Swaps in an antibody Fv against a bacterial 3-hydroxyacyl-ACP dehydratase

Target dehydratase: MSLVNKQITDLVKNNLEYHDKTLCTKIKFDKSFVGFSGHFPDNPVLPGVIMIKVMTVMYELFKEKKYRLAQIKQAKFIEPILNDAIVNFFITINSENDNIILQGKILKSEKIVSKISLVLQEKLL

Starting Fv: VH: QVQLQQSGAELVRPGASVTLSCKASGYTDYSYGIHWVKQTPVHGLEWIGTITPIIETIAYNQKFKGKAILTAGKSSSTAYMELRSLTSEDSAVYYCTGQLTPLIYWGQGTLVTVSA VL: DVVMTQTPLSLPVSLGDQASISCRSSQSLYKKVLGSLLHWYLQKPGQSPNLLIYKAYNRHSGVPDRFSGSGSGTDFTLKISRVEAEDLGVYFCSQSLYPPRTFGGGTKLEIK

The site centres on the target stretch E17, Y18, H19 and D20, flanked by two hydrophobic patches. At the start, VH I54 and VH I55 cover the patch at F90 and L107, while VL V33 and VL L34 cover the one at L16, L61 and F62.

Binder residues are marked VH or VL, unmarked residues are the target's, and numbering runs sequentially along each chain. All structures and changes in binding here come from prediction, not experiment. Each mutant is made from the template, the best design so far, and compared with it.

1. What does VH G33S+T101K+P102S do? It improves predicted binding and becomes the template. In CDR-H3, VH K101 trades threonine's hydrogen bond to E17 for packing against that residue and a backbone hydrogen bond to H19. VH S102 grazes E17, and VH S33 makes no lasting contact. A lysine beside a glutamate plausibly helps, despite the nearby positive K26, but the three swaps cannot be separated.

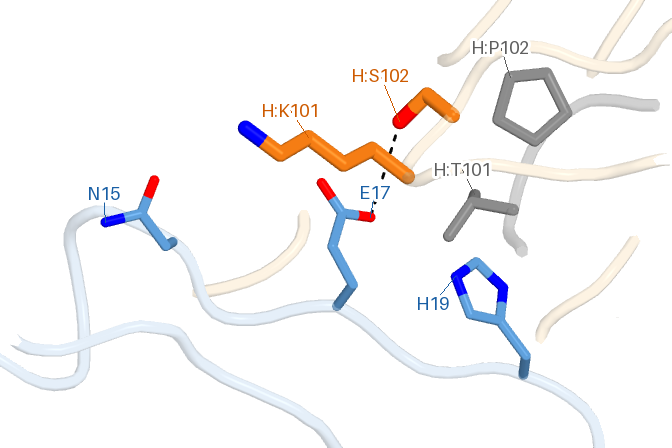
VH T101K+P102S near N15, E17 and H19, with old side chains gray, new ones orange and target residues blue. Each close-up shows one of several predicted models, with close polar atoms joined by dashes; only those that persist from model to model count as bonds in the text.

2. How does VH Y30T with VL K55N+R101G fare? It is predicted to bind far worse, so the template stays. VL K55 loses its salt bridge to E17, and VL R101 its bridge to D20. VH T30 hydrogen-bonds to E110 but lacks tyrosine's reach to N88, L107 and S109. Removing two positive partners from an acidic stretch may be costly, though the threonine could share the blame.

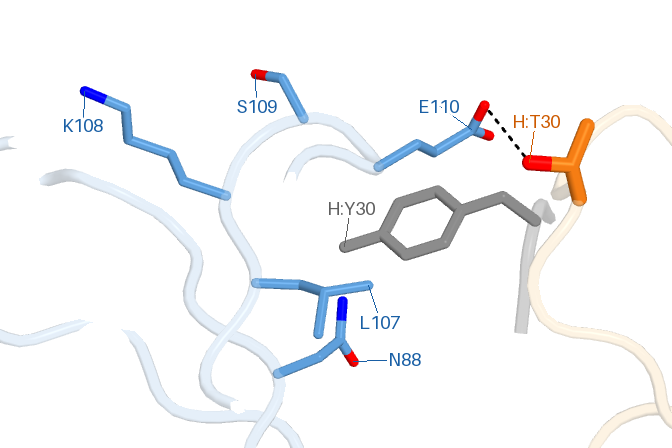
VH Y30T with N88, L107 and E110.

3. What if VL L97F puts a ring in CDR-L3? Predicted binding is reduced, and the leucine is kept. Both side chains rest against F62, so the contacts do not explain the drop.

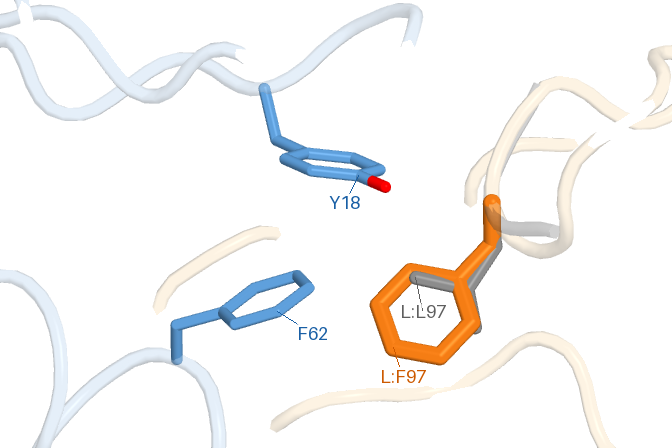
VL L97F beside Y18 and F62.

4. Does VH S102G make a difference? The prediction is essentially unchanged, and the template stands. Glycine gives up only a glancing touch on E17, while VH Y30 gains packing with N88 and VH I54 with F90. The serine side chain seems to contribute little.

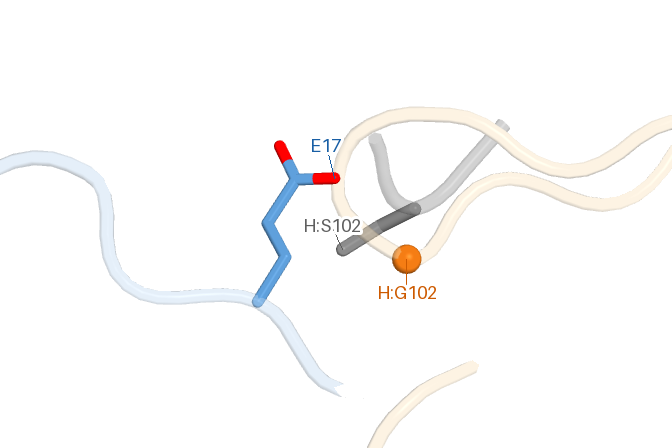
VH S102G beside E17.

5. What comes of VL L97W? This mutant falls behind in the prediction and is dropped. Tryptophan keeps leucine's contact with F62 and also reaches Y18, yet touching more target does not help. Since phenylalanine lost too, a bulky, rigid ring may fit poorly here.

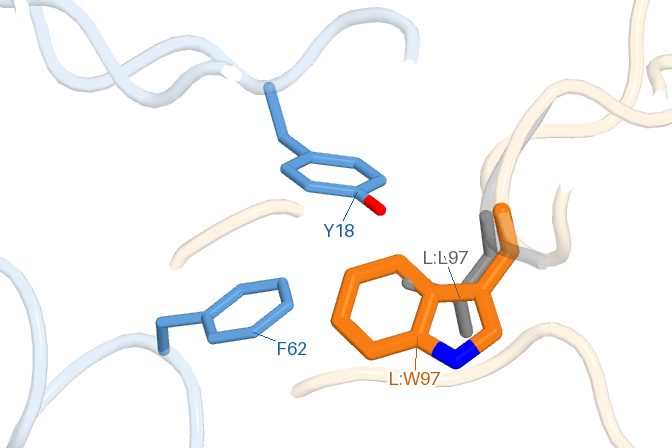
VL L97W beside Y18 and F62.

6. What happens with VH Y30V+L100Q? It comes out ahead in the prediction and is the new template. Valine gives up tyrosine's hydrogen bond to N88 and its contacts with L107 and S109, settling against N88, F90 and E110. Nearby, VH S31 gains a hydrogen bond to E17 and VH I54 meets F90, although VL K55 loses its salt bridge. Neither residue at VH 100 holds the target, which suggests a better-seated CDR-H1 as the cause, but neither swap is tested alone.

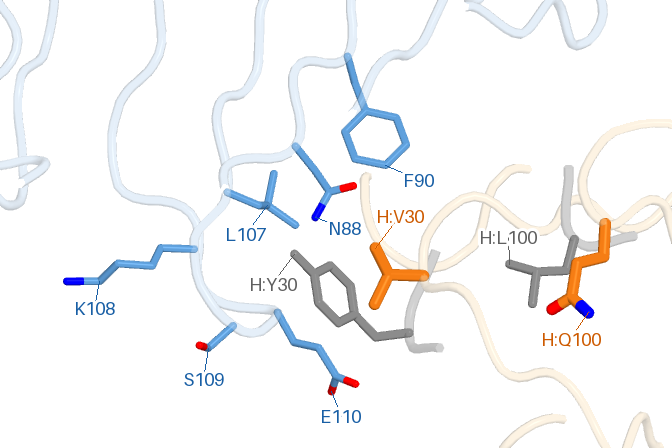
VH Y30V+L100Q with N88, F90, L107 and E110.

7. Where does VH V30T+S33T+L103I land? Predicted binding is reduced, leaving the template in place. VH T30 hydrogen-bonds to E110 but lets go of N88 and F90, and VH T33 loses serine's hydrogen bond to H19. VH 103 stays off the target. Threonine resembles valine in shape, but its hydroxyl may suit the F90 surface less well, and the loss at H19 could also matter.

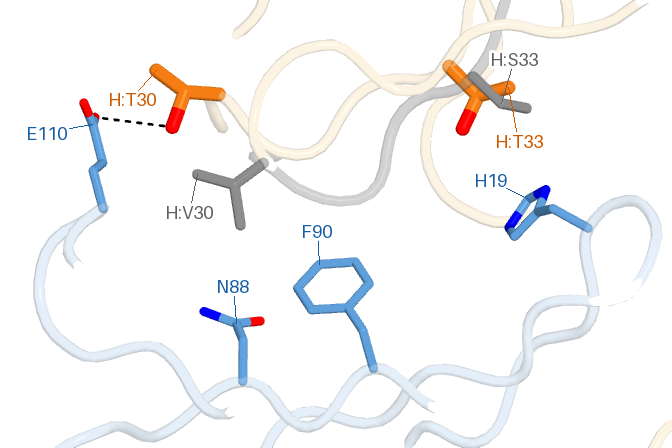
VH V30T+S33T with H19, N88, F90 and E110.

8. What about VH D29E+Q99F with VL S96R? The prediction is about level, and the swaps are not kept. VL R96, where serine only brushed Y18, forms a salt bridge with E17 and a hydrogen bond to the Y18 backbone. Meanwhile H19 loses its hydrogen bonds from VH Q99 and VH S33. Either acid at VH 29 pairs with K26. Gains and losses may cancel.

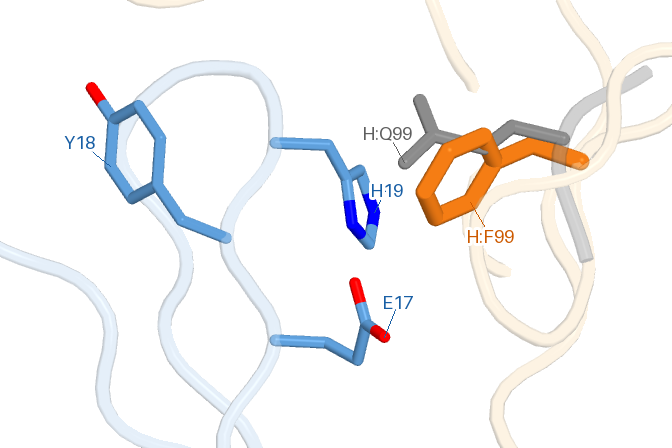
VH Q99F beside E17, Y18 and H19.

9. How does VH S33A+H35G with VL K32H compare? Predicted binding is much the same, so the template holds. The VH swaps remove hydrogen bonds to H19 and D20, perhaps offset as VH S102 and VL K55 engage E17. VL 32 still bonds to E64 through its backbone, which needs no particular side chain.

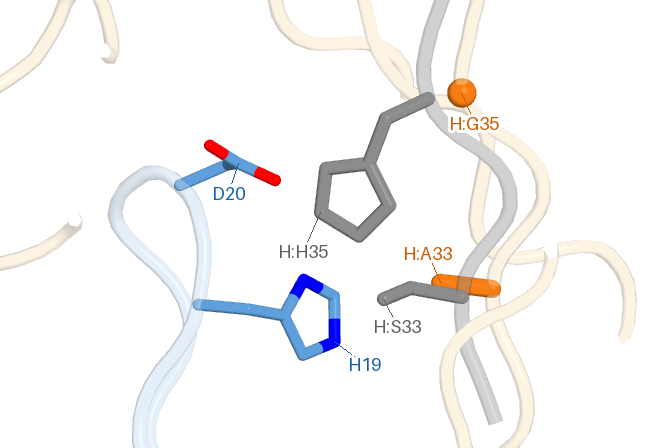
VH S33A+H35G beside H19 and D20.

10. What follows from VH A59G with the charge reversal VL R101E? Predicted binding hardly moves, and the template is retained. The salt bridge to D20 disappears, and glycine only skims D20 where alanine lay against D20 and K21. New hydrogen bonds from VH T52 to H19 and VH S102 to E17 may compensate. The bridge looks dispensable here, so its loss alone may not explain mutant 2.

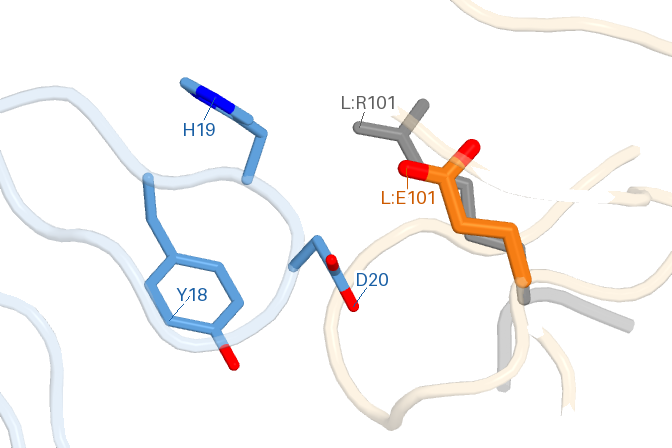
VL R101E with Y18, H19 and D20.

11. Does VH I54V+Q99E with VL P99T shift anything? It roughly ties in the prediction and is set aside. VH V54 covers F90, L107 and E110 as isoleucine did. VH E99 stays against H19 but loses the hydrogen bond and brings a negative charge near D20, while VL T99 exchanges Y18 and D20 for K21. The contacts do not show why this costs so little.

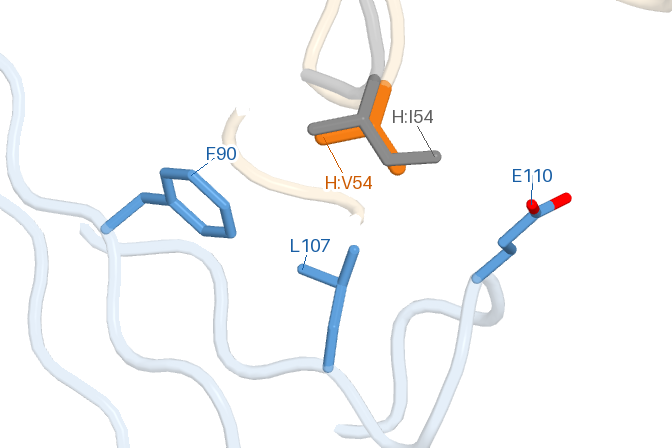
VH I54V with F90, L107 and E110.

12. What is the effect of VH T52I? The mutant is predicted to bind better and takes over as template. In CDR-H2, threonine only grazed F90, whereas isoleucine lies against T22. VH Q99 also moves its hydrogen bond from H19 to the Y18 backbone. This lone swap earns the credit, probably because a larger nonpolar side chain fills the space beside T22.

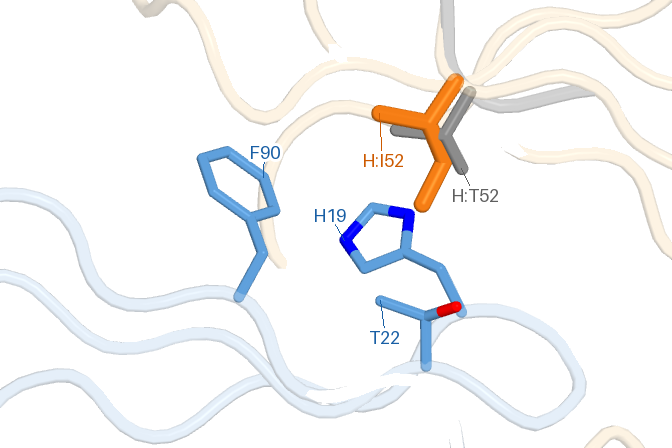
VH T52I with H19, T22 and F90.

13. How does VH D29E with VL L34D turn out? It is predicted to bind worse and is discarded. VL L34 nestles among L16, E17, Y18 and F62, but aspartate keeps only faint contact with L16 and Y18. VH E29 preserves the K26 bridge, as in the neutral mutant 8. The likelier culprit is therefore the aspartate, a charge placed on a hydrophobic patch next to acidic E17.

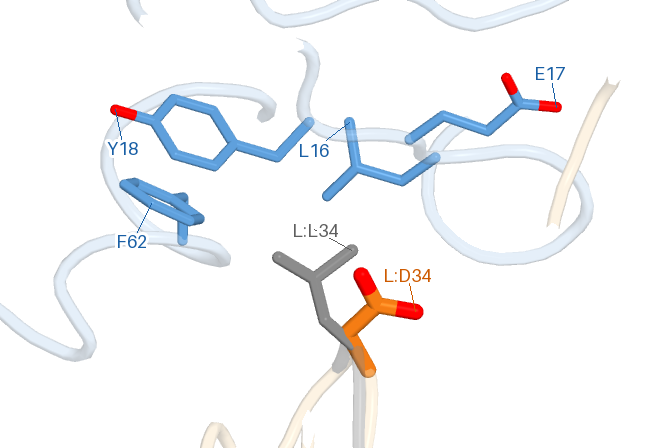
VL L34D with L16, E17, Y18 and F62.

14. What does VL L97I bring? Predicted binding is about unchanged, and the template remains. Isoleucine keeps F62 and adds Y18, as tryptophan did, but without the penalty. This position seems to prefer a medium aliphatic side chain to a ring.

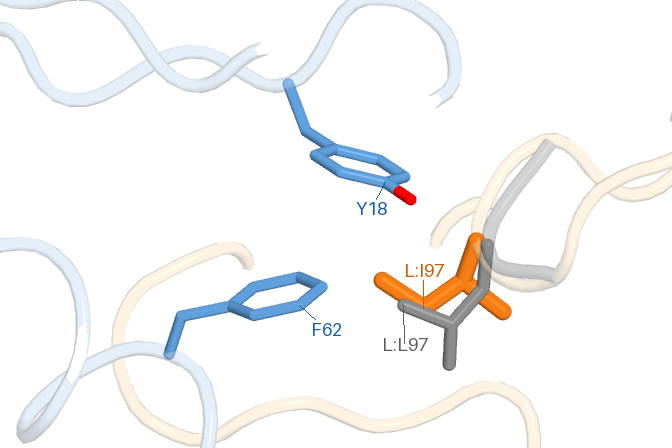
VL L97I beside Y18 and F62.

The best design overall is mutant 12, predicted to bind far better than the start, with a confidently modelled interface. It carries VH Y30V+G33S+T52I+L100Q+T101K+P102S and the original VL.

Final Fv: VH: QVQLQQSGAELVRPGASVTLSCKASGYTDVSYSIHWVKQTPVHGLEWIGTIIPIIETIAYNQKFKGKAILTAGKSSSTAYMELRSLTSEDSAVYYCTGQQKSLIYWGQGTLVTVSA VL: DVVMTQTPLSLPVSLGDQASISCRSSQSLYKKVLGSLLHWYLQKPGQSPNLLIYKAYNRHSGVPDRFSGSGSGTDFTLKISRVEAEDLGVYFCSQSLYPPRTFGGGTKLEIK

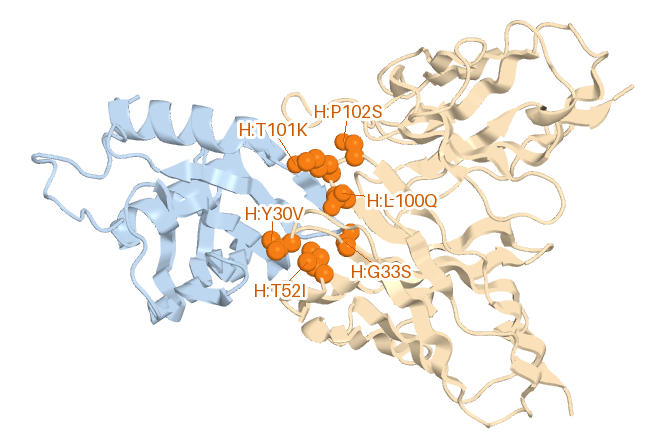
The final complex, with the target pale blue, the binder pale orange and side chains that differ from the start as orange spheres.

So what does this target want from a binder? The predictions favor aliphatic side chains on both flanks. On one side, VH I52 meets T22, VH V30 meets N88 and E110, and VH I54 and VH I55 cover F90. On the other, VL V33, VL L34 and VL L97 cover the patch around L16 and F62. Between them, the favored design offers polar and positive partners: VH K101 and VH S31 for E17, VH S33 for H19, and VH H35, VH T50 and VL R101 for D20. An acid at VH 29 pairs with K26. Several of the central bonds appear exchangeable when others form in their place.

The predictions argue against aromatic rings at VL 97. With less certainty, because these swaps came in groups, they also disfavor aspartate at VL 34, threonine at VH 30, and removing the positive charges at VL 55 and VL 101 together.